The target is a bacterial DUF433 domain-containing protein: MSALVTVHIHLDNAGVAWIDDSNIKVIEVVLDKLAHGWNPEEIHAQHPQLSLAQIHAALSYYYDHQLDIDRAIEQELREVERMKPAVTQSALRKRLRATGQLP

The starting binder is a nanobody: QVQLVESGGGLVQAGGSLRLSCTASGYPVDLLEMAWYRQAPGKERELVAAIKTNDRLDYADSVKGRFTISRDNTKNTVSLQMDSLKPEDTAVYYCNALKHGRFGLKDEEFWGQGTQVTVSS

Backbone model:
Amino acid sequence: MSALVTVHIHLDNAGVAWIDDSNIKVIEVVLDKLAHGWNPEEIHAQHPQLSLAQIHAALSYYYDHQLDIDRAIEQELREVERMKPAVTQSALRKRLRATGQLP
Amino acid sequence: QVQLVESGGGLVQAGGSLRLSCTASGYPVDLLEMAWYRQAPGKERELVAAIKTNDRLDYADSVKGRFTISRDNTKNTVSLQMDSLKPEDTAVYYCNALKHGRFGLKDEEFWGQGTQVTVSS
Repeated sequence: MSALVTVHIHLDNAGVAWIDDSNIKVIEVVLDKLAHGWNPEEIHAQHPQLSLAQIHAALSYYYDHQLDIDRAIEQELREVERMKPAVTQSALRKRLRATGQLP
Repeated sequence: QVQLVESGGGLVQAGGSLRLSCTASGYPVDLLEMAWYRQAPGKERELVAAIKTNDRLDYADSVKGRFTISRDNTKNTVSLQMDSLKPEDTAVYYCNALKHGRFGLKDEEFWGQGTQVTVSS
């Protein structure tokens, strides 16, 4: 059973945050924002099954946990680069540096 | 470390049924995203069915209405009930588990050895 964290956001038993009863995790919306620099309307265009209210709720959750989420994403990026320095990873890293979220 | 063991594969005639079982050890299945994939000779491995950590189910269009994924937390198993089997369902079926890291980021993925399902006409 999920526990409601805020309007539209539920945590499951594994601690994963989900957007209502959708198959979309909060982190997927966050990564869309961070990797592409999309605003909520652009995210909505890519996920028309989600309402703007749901997208804003996911982003609100992100900002409430931003330091921890950013550190977790940075840690994952360092692990991938250590094992396989792929060009596709550099786009996300460049976006994060441009926004001041990585050095 | 999660280990996955599949069972229940075999030979069955078209229209028949099989039930696949996947037993996990080392971690509770209700904290894993569990899935069944299949791969026919010469084809790419494809998702068949998944059960998410929030209990949501996902099915490939080709199996909707015929296959049912379920989880038994007491036995730490995930099952795939396959009804109305067709020759095109012939494939090696693999159990898959995804353990989530912090905030739902992907962490570790585990695969079983696979079990052969052969549907004769």

The site has two neighboring parts. Target strands and loops carry Asp12, Asn13, Ala14, Val16, Trp18 and a largely polar stretch from Asp20 to Lys25, while helices present Ile27, Ile69, Ala72 and Ile73 beside the acidic Asp68 and Glu76. The nanobody's first two binding loops, CDR1 and CDR2, face the strands and loops, and CDR3 reaches across to the helices.

Every binding outcome here is a prediction drawn from computed structures of the complex, with nothing measured. Residues are numbered sequentially along each chain, without an antibody numbering scheme.

## Step 1: Asp107Glu

Q: Binder Asp107, in CDR3, has no steady contact with the target. What does lengthening it with Asp107Glu do?

A: Predicted affinity is much higher, and this becomes the running best. Glu107 lies near the like-charged target Glu76, which does not explain the gain. The benefit may be indirect: binder Leu105 now packs against target Gln101, and binder Lys106 hydrogen-bonds to target Gly100 and Gln101, although binder Gly104 loses its backbone bond to target Lys25.

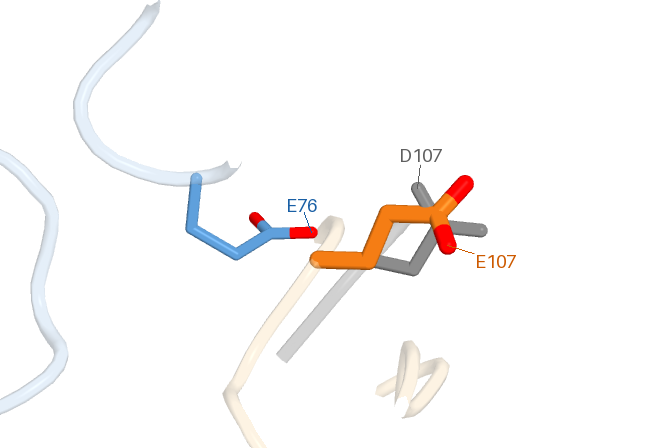
Asp107Glu near target Glu76, with the old side chain gray, the new one orange and target residues blue. Each close-up shows one of several predicted models, with close polar atoms joined by dashes; the description keeps to bonds found in a majority of the models.

## Step 2: Three aromatic rings

Q: Binder Leu31 rests on target Asn13 and Ala14, binder Gly101 has no steady partner, and binder Gly104 grazes target Val16, Lys25 and Ile27. How do Leu31Tyr, Gly101Tyr and Gly104Phe fare?

A: They are predicted to be very harmful and are dropped. No reliable binding arrangement emerges. Rings in place of glycines may crowd CDR3, but no single swap can be blamed.

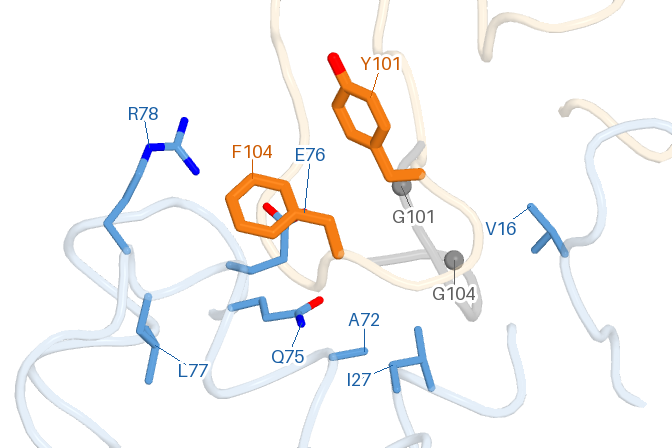
Gly104Phe and Gly101Tyr laid onto the earlier pose, near target Val16, Ile27 and Glu76.

## Step 3: Lys106His

Q: Binder Lys106 hydrogen-bonds to target Gly100 and Gln101 and packs against the latter. What happens with Lys106His?

A: Predicted affinity is lower, so lysine stays. The binder shifts, and His106 packs against and hydrogen-bonds to target Glu76, which loses its contact with binder Leu105. The new interactions apparently do not repay those lost.

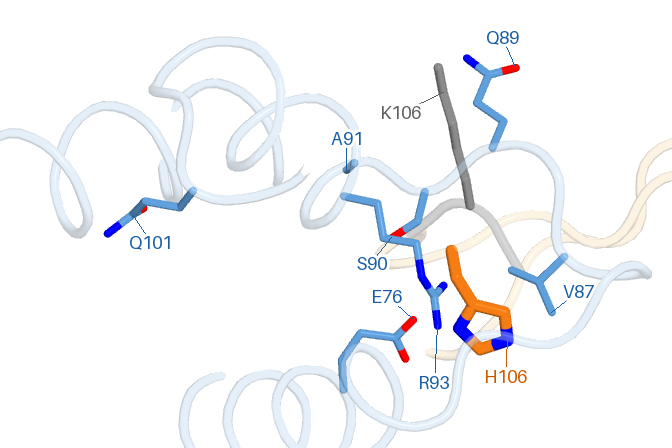
Lys106His with target Glu76, Ser90 and Gln101.

## Step 4: Lys106Ser

Q: Lys106Ser puts a small hydroxyl side chain in place of the same lysine, the partner of target Gly100 and Gln101. How does it compare with the running best?

A: The swap is predicted to destabilize the complex and is set aside. The pose shifts, leaving Ser106 only brushing target Glu76 and Ser90. In this setting, serine seems to find no firm replacement for lysine's bonds.

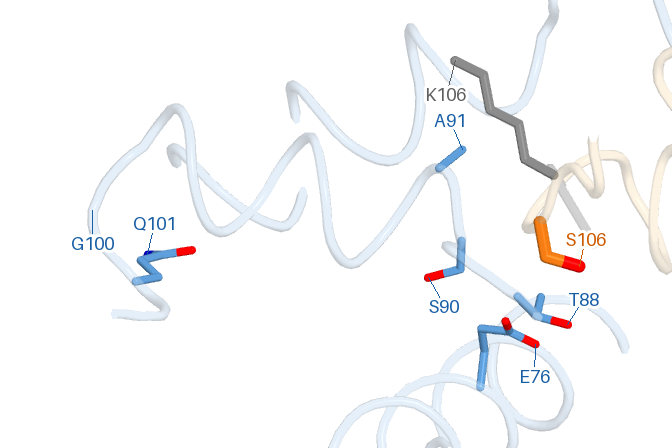
Lys106Ser with target Glu76, Ser90, Gly100 and Gln101.

## Step 5: A swap in each loop

Q: Binder Leu31 touches target Asn13 and Ala14, binder Asn54 leans on target Trp18, and binder Leu98 makes no lasting contact. What comes of Leu31Ala, Asn54Arg and Leu98Ile?

A: The set is predicted to be harmless but no improvement, so the running best stands. Ala31 still touches target Ala14, Arg54 bonds to the backbone of target Asp20 and Ser22, and Ile98 remains unengaged. As the pose shifts, binder Thr53 loses its hydrogen bond to target Asp12, so gains and losses may cancel.

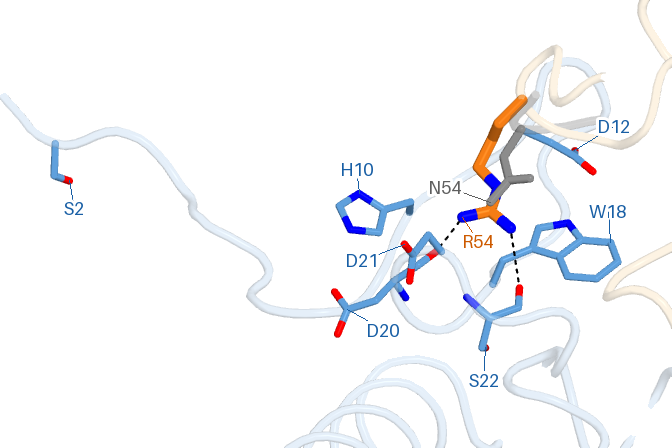
Asn54Arg with target Trp18, Asp20, Asp21 and Ser22.

## Step 6: Positions 53, 100 and 103

Q: Binder Thr53 bonds to target Asp12 and touches Ala14, while binder His100 bonds to target Lys25 and touches Val16. Binder Phe103 lies against target His65, Asp68, Ile69 and Ala72. What do Thr53Tyr, His100Tyr and Phe103Leu do?

A: Predicted affinity is far lower, and none is kept. The binder cannot be placed with confidence, perhaps because two polar contacts and the helix packing are disturbed at once.

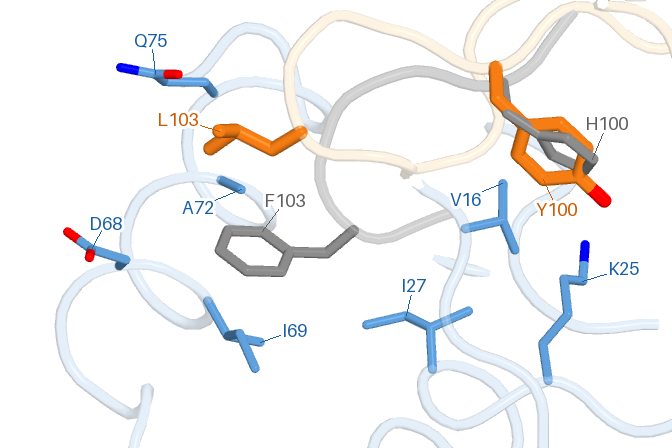
Phe103Leu and His100Tyr laid onto the earlier pose, near target Val16, Lys25, Ile69 and Ala72.

## Step 7: Asp30Glu

Q: Binder Asp30, in CDR1, has no consistent target partner. Does the extra methylene of Asp30Glu matter?

A: It is predicted to be very harmful here and is not adopted. Glu30 only skims target Asn13. Over in CDR3, binder Glu107 gains a salt bridge to target Lys25, but binder Leu105 loses target Glu76 and Gln101. The local contacts do not explain so large an effect.

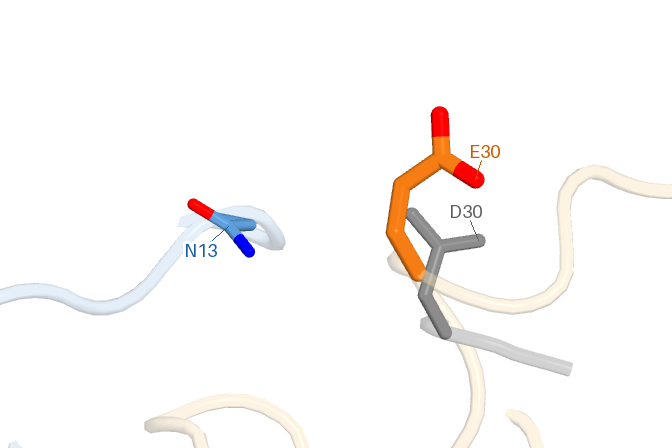
Asp30Glu beside target Asn13.

## Step 8: Lys52Phe

Q: Binder Lys52, in CDR2, lies against target Trp18. What if Lys52Phe offers that tryptophan an aromatic neighbor?

A: Predicted affinity drops, and Lys52 remains. The binder takes a different pose, with Phe52 against target Ser90 and Leu92. The ring may favor another hydrophobic surface at the expense of the original fit.

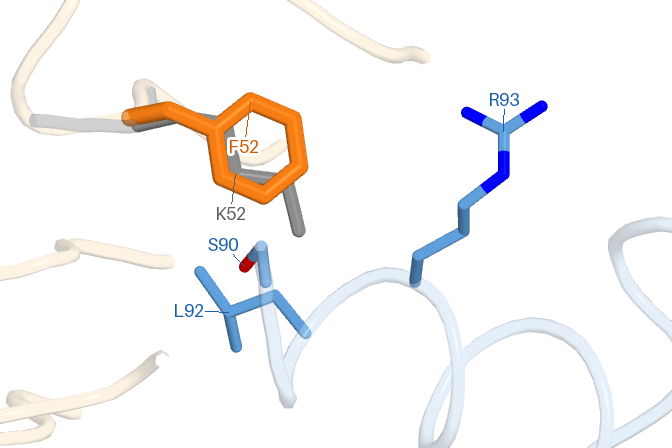
Lys52Phe with the old binder laid onto the new pose, near target Ser90, Leu92 and Arg93.

## Step 9: Positions 33, 103 and 105

Q: Binder Glu33 forms a salt bridge with target Lys25, and binder Phe103 covers the helix around target Ile69. Binder Leu105 nestles among target Ile27, Leu31, Ala72, Ile73, Glu76 and Gln101. How do Glu33Asp, Phe103Tyr and Leu105Phe turn out?

A: They are predicted to destabilize the complex greatly and are discarded. No dependable pose is found. A shorter acid might miss the lysine, and larger side chains might overfill the helical surface.

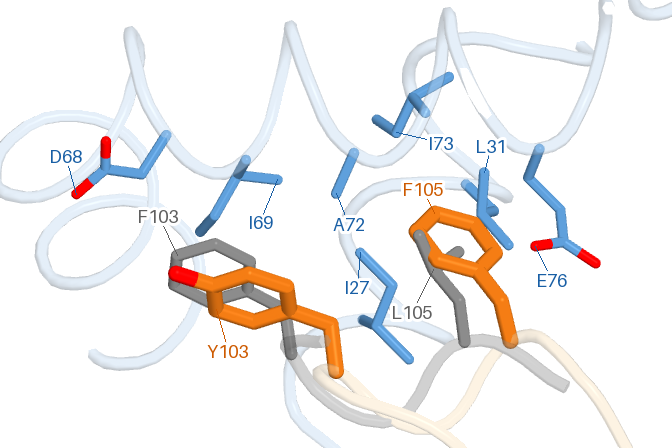
Leu105Phe and Phe103Tyr with target Ile27, Leu31, Ile69 and Ile73.

## Step 10: Two hydroxyls in CDR3

Q: Binder Gly101 has no regular contact, while binder Phe103 meets target His65, Asp68, Ile69 and Ala72. What follows from Gly101Ser with Phe103Tyr?

A: Predicted affinity falls steeply, leaving the running best unchanged. In a shifted pose, Ser101 hardly reaches target Val16 and Glu76, and Tyr103 keeps the helix contacts except target His65. Either swap could be responsible.

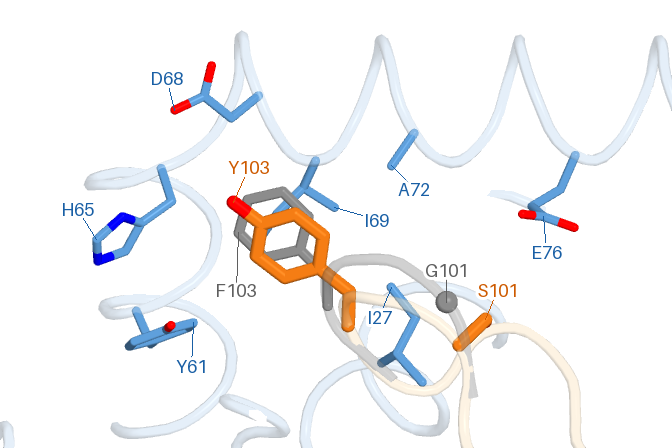
Phe103Tyr and Gly101Ser with target His65, Asp68, Ile69, Ala72 and Glu76.

## Step 11: Phe103Tyr

Q: What does Phe103Tyr do alone, adding just a hydroxyl to the ring that touches target His65, Asp68, Ile69 and Ala72?

A: This too is predicted to be very harmful, so phenylalanine stays. Tyr103 gains target Tyr61 and loses Ala72, while binder Leu105 and Lys106 give up the contacts gained in step 1. In this background, the hydroxyl may reseat the ring and unsettle the rest of CDR3.

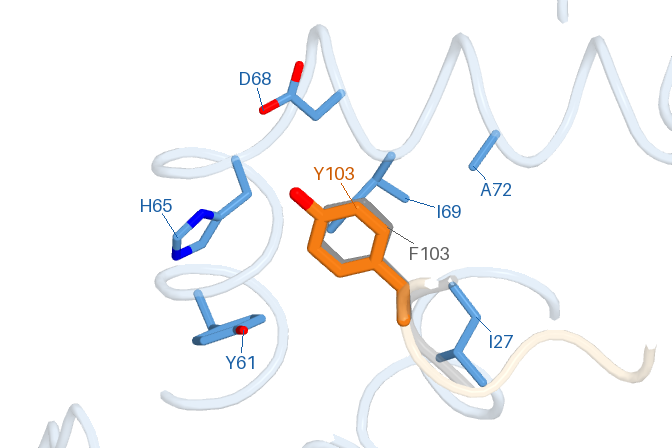
Phe103Tyr with target Tyr61, His65, Asp68, Ile69 and Ala72.

## Step 12: Positions 31, 57 and 104

Q: Binder Leu31 sits on target Asn13 and Ala14, the backbone of binder Leu57 bonds to target Asn23, and binder Gly104 lightly touches target Val16, Lys25 and Ile27. What about Leu31Ile, Leu57Phe and Gly104Ile?

A: Much lower predicted affinity rules the set out, and no convincing pose forms. As in step 2, binder position 104 may lack room for bulk, though the other swaps cloud that reading.

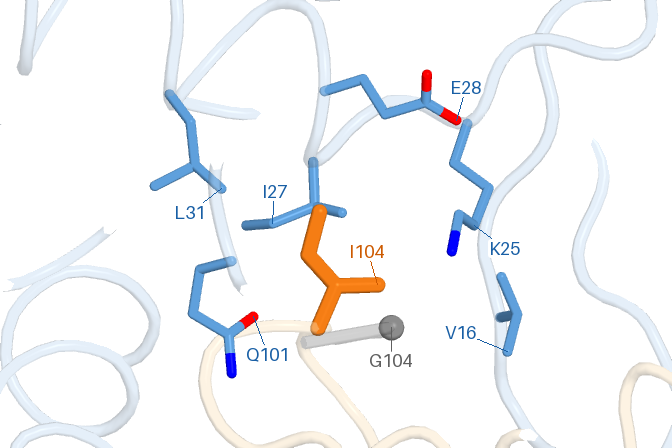
Gly104Ile laid onto the earlier pose, near target Val16, Lys25 and Ile27.

## Step 13: Positions 103 and 105

Q: Binder Phe103 and Leu105 together cover target Ile27, Ile69, Ala72 and Ile73. What happens when Phe103Trp enlarges one and Leu105Thr shrinks the other?

A: The pair is predicted to be strongly destabilizing and is left behind. The binder's placement becomes uncertain. Tryptophan may be too broad, or threonine too short and polar, for this hydrophobic patch.

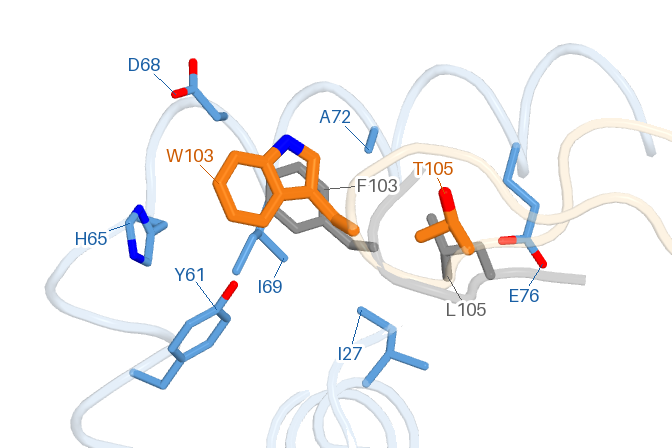
Phe103Trp and Leu105Thr with target Ile27, Tyr61, Ile69 and Ala72.

## Step 14: Positions 57 and 103

Q: Binder Leu57 bonds through its backbone to target Asn23, and binder Phe103 rests on the helix around target Ile69. How does Leu57Phe with Phe103Gly perform?

A: Predicted affinity is far lower, so neither carries forward. There is no trustworthy pose. Removing the ring at 103 plausibly costs hydrophobic packing, although Leu57Phe may contribute.

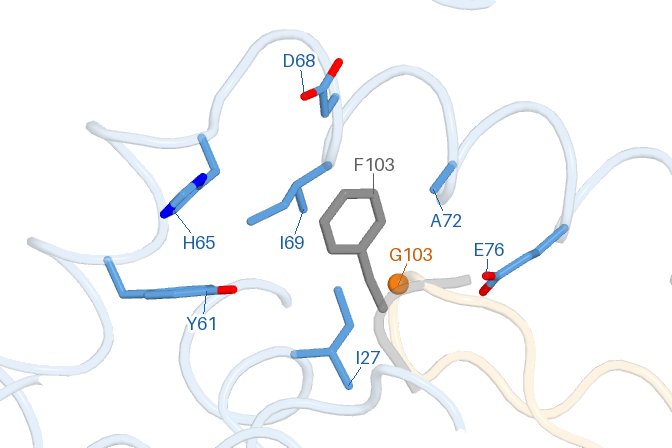
Phe103Gly with target His65, Asp68, Ile69 and Ala72.

## Step 15: Positions 53 and 101

Q: Binder Thr53 hydrogen-bonds to target Asp12 and touches Ala14, whereas binder Gly101 has no settled contact. What do Thr53Ala and Gly101Leu bring?

A: They are predicted to be harmful and are not kept. Ala53 touches target Asp12 and makes a backbone bond to target Asn13, while Leu101 finds no steady partner. Losing threonine's hydroxyl, a good donor for aspartate, is one possible cause.

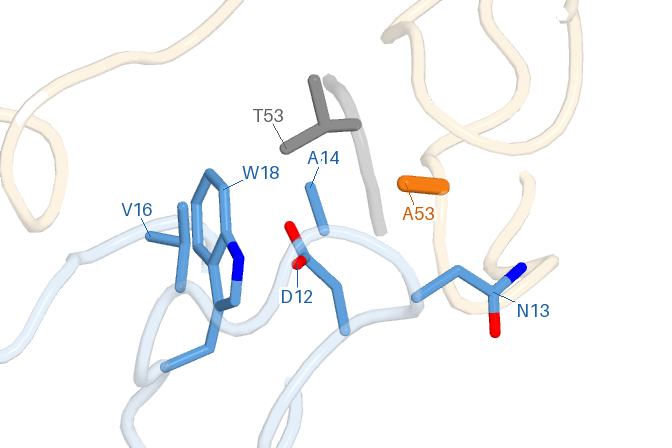
Thr53Ala with target Asp12, Asn13 and Ala14.

## Step 16: Positions 54 and 103

Q: Binder Asn54 touches target Trp18, and binder Phe103 touches target His65, Asp68, Ile69 and Ala72. What results from combining Asn54Arg and Phe103Tyr?

A: Predicted affinity is about unchanged, and the running best holds. Arg54 forms a salt bridge with target Asp21, bonds to the backbone of target Asp20 and packs against target Ser2, His10 and Asp12. Tyr103 touches target Asp68, Ile69 and Ala72. Comparison with step 11 suggests that arginine offsets the tyrosine's cost, perhaps by engaging this acidic loop.

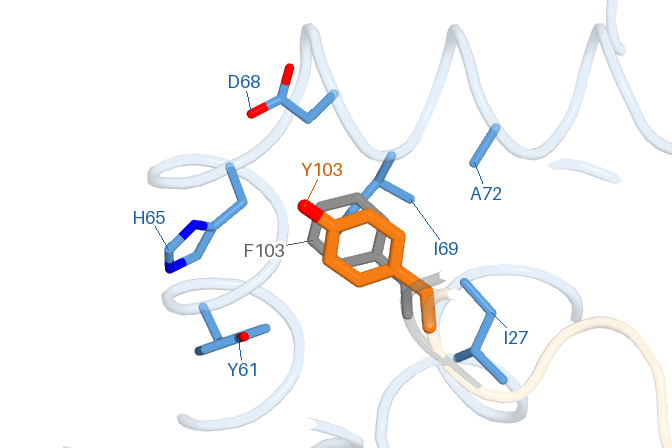
Phe103Tyr with target Asp68, Ile69 and Ala72.

## Step 17: Two tyrosines in CDR3

Q: Binder Gly104 skims target Val16, Lys25 and Ile27, and binder Lys106 bonds to target Gly100 and Gln101. What is the effect of Gly104Tyr and Lys106Tyr?

A: Both are dropped, as together they are predicted to be very harmful. No clear pose emerges. This again fits a shortage of space at binder position 104, without isolating it.

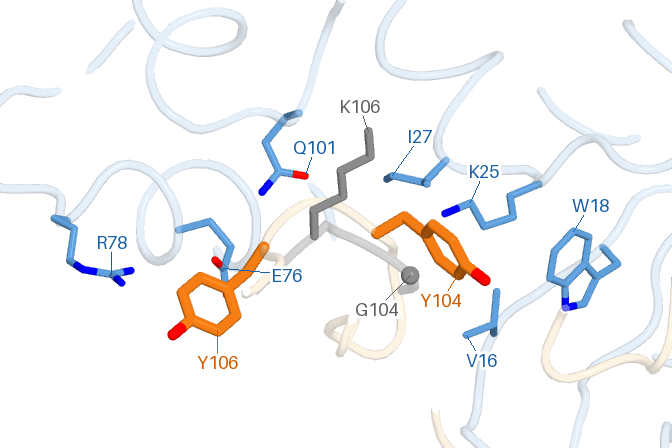
Lys106Tyr and Gly104Tyr laid onto the earlier pose, near target Val16, Lys25, Ile27 and Glu76.

## Step 18: Positions 30, 31 and 54

Q: Binder Asp30 has no steady contact, binder Leu31 meets target Asn13 and Ala14, and binder Asn54 meets target Trp18. How do Asp30Glu, Leu31Ala and Asn54Arg fare together?

A: They are predicted to stabilize the complex, and all three join Asp107Glu in the running best. The pose shifts so that Glu30 packs against target Asn13 and makes a backbone bond to it, while Ala31 touches target Ala14. Arg54 lies against target Asp12 and Trp18, bonding to target Asn23 and the backbone of Asp20 and Ser22. Binder Thr53 also gains backbone bonds to target Asn13.

Asp30Glu alone is predicted to be very harmful, so the swaps appear to depend on each other. Perhaps the smaller alanine lets CDR1 settle while arginine holds the neighboring target loop.

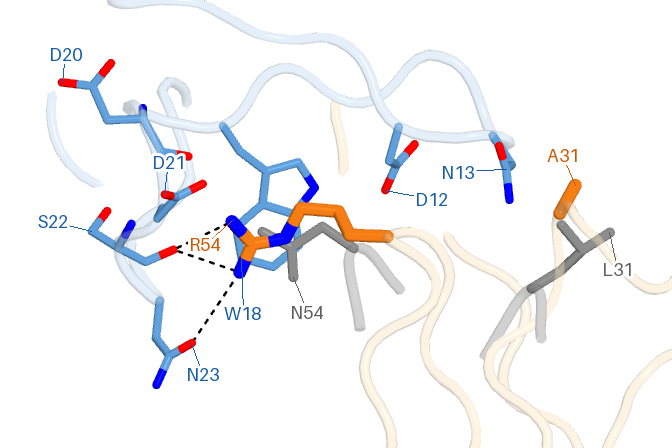
Asn54Arg and Leu31Ala with target Asp12, Asn13, Trp18, Asp20, Ser22 and Asn23.

## Step 19: Positions 100 and 106

Q: In the updated running best, binder His100 hydrogen-bonds to target Lys25 and binder Lys106 rests against target Glu76. What do His100Gln and Lys106Ser do?

A: The pair is predicted to be helpful and is kept. Gln100 bonds to target Asp12 and Lys25 and touches target Val16, while Ser106 bonds to target Glu76. Glutamine's amide both donates and accepts hydrogen bonds, which probably suits a spot between an acid and a base. Serine now has a bond it lacks in step 4, though neither swap can take sole credit.

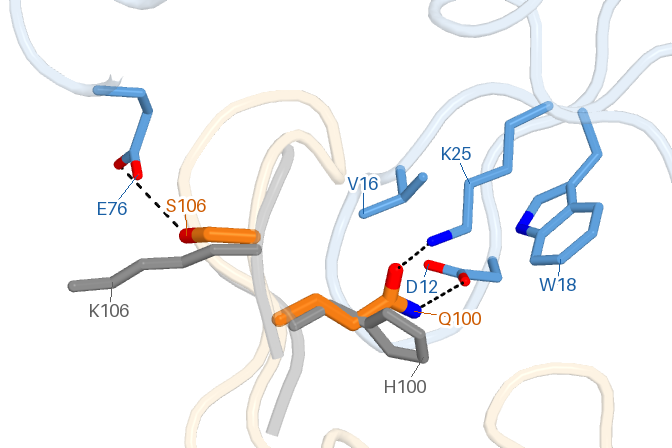
His100Gln and Lys106Ser with target Asp12, Val16, Trp18, Lys25 and Glu76.

## What this target wants

The best design overall comes from step 19, with much higher predicted affinity than the start and a confidently modeled interface. It carries Asp30Glu, Leu31Ala, Asn54Arg, His100Gln, Lys106Ser and Asp107Glu.

Its sequence is: QVQLVESGGGLVQAGGSLRLSCTASGYPVEALEMAWYRQAPGKERELVAAIKTRDRLDYADSVKGRFTISRDNTKNTVSLQMDSLKPEDTAVYYCNALKQGRFGLSEEEFWGQGTQVTVSS

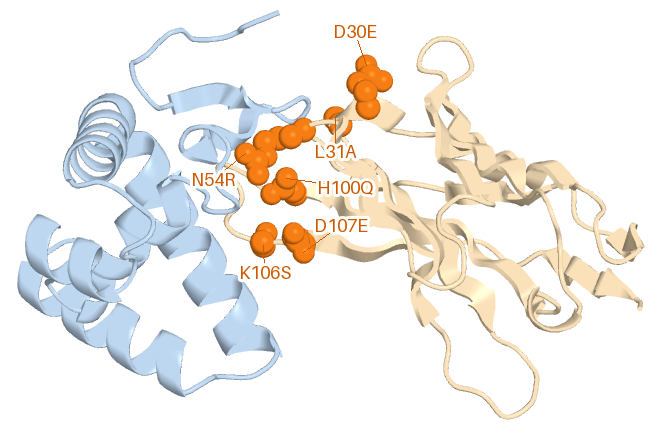
The whole final complex, with the target pale blue, the binder pale orange and side chains that differ from the start as orange spheres.

Against the target's helices, the predictions favor hydrophobic side chains of the original size: binder Phe103 on target Ile69 and Ala72, and binder Leu105 among target Ile27, Leu31 and Ile73. Between them, binder Gly104 offers its backbone to target Lys25.

Around that patch, they favor polar partners. Binder Gln100 bridges target Asp12 and Lys25, and binder Ser106 bonds to target Glu76. Binder Glu107, the only swap with a large predicted gain on its own, ends up in a salt bridge with target Lys25. In CDR2, binder Thr53 engages target Asp12 and Asn13, while the long hydrogen-bond donors Arg54 and Arg56 reach the target loop from Asp20 to Asn23. In CDR1, Glu30 and a small Ala31 fit target Asn13 and Ala14 when accompanied by binder Arg54.

The predictions argue against phenylalanine at binder position 52 and against combinations that add bulk at 104, replace Gly101 or Thr53, or resize 103 and 105. They also disfavor Asp30Glu, Lys106Ser and Phe103Tyr as lone swaps, yet each appears in a combination predicted to be helpful or harmless, so a swap is best judged together with the rest of the interface.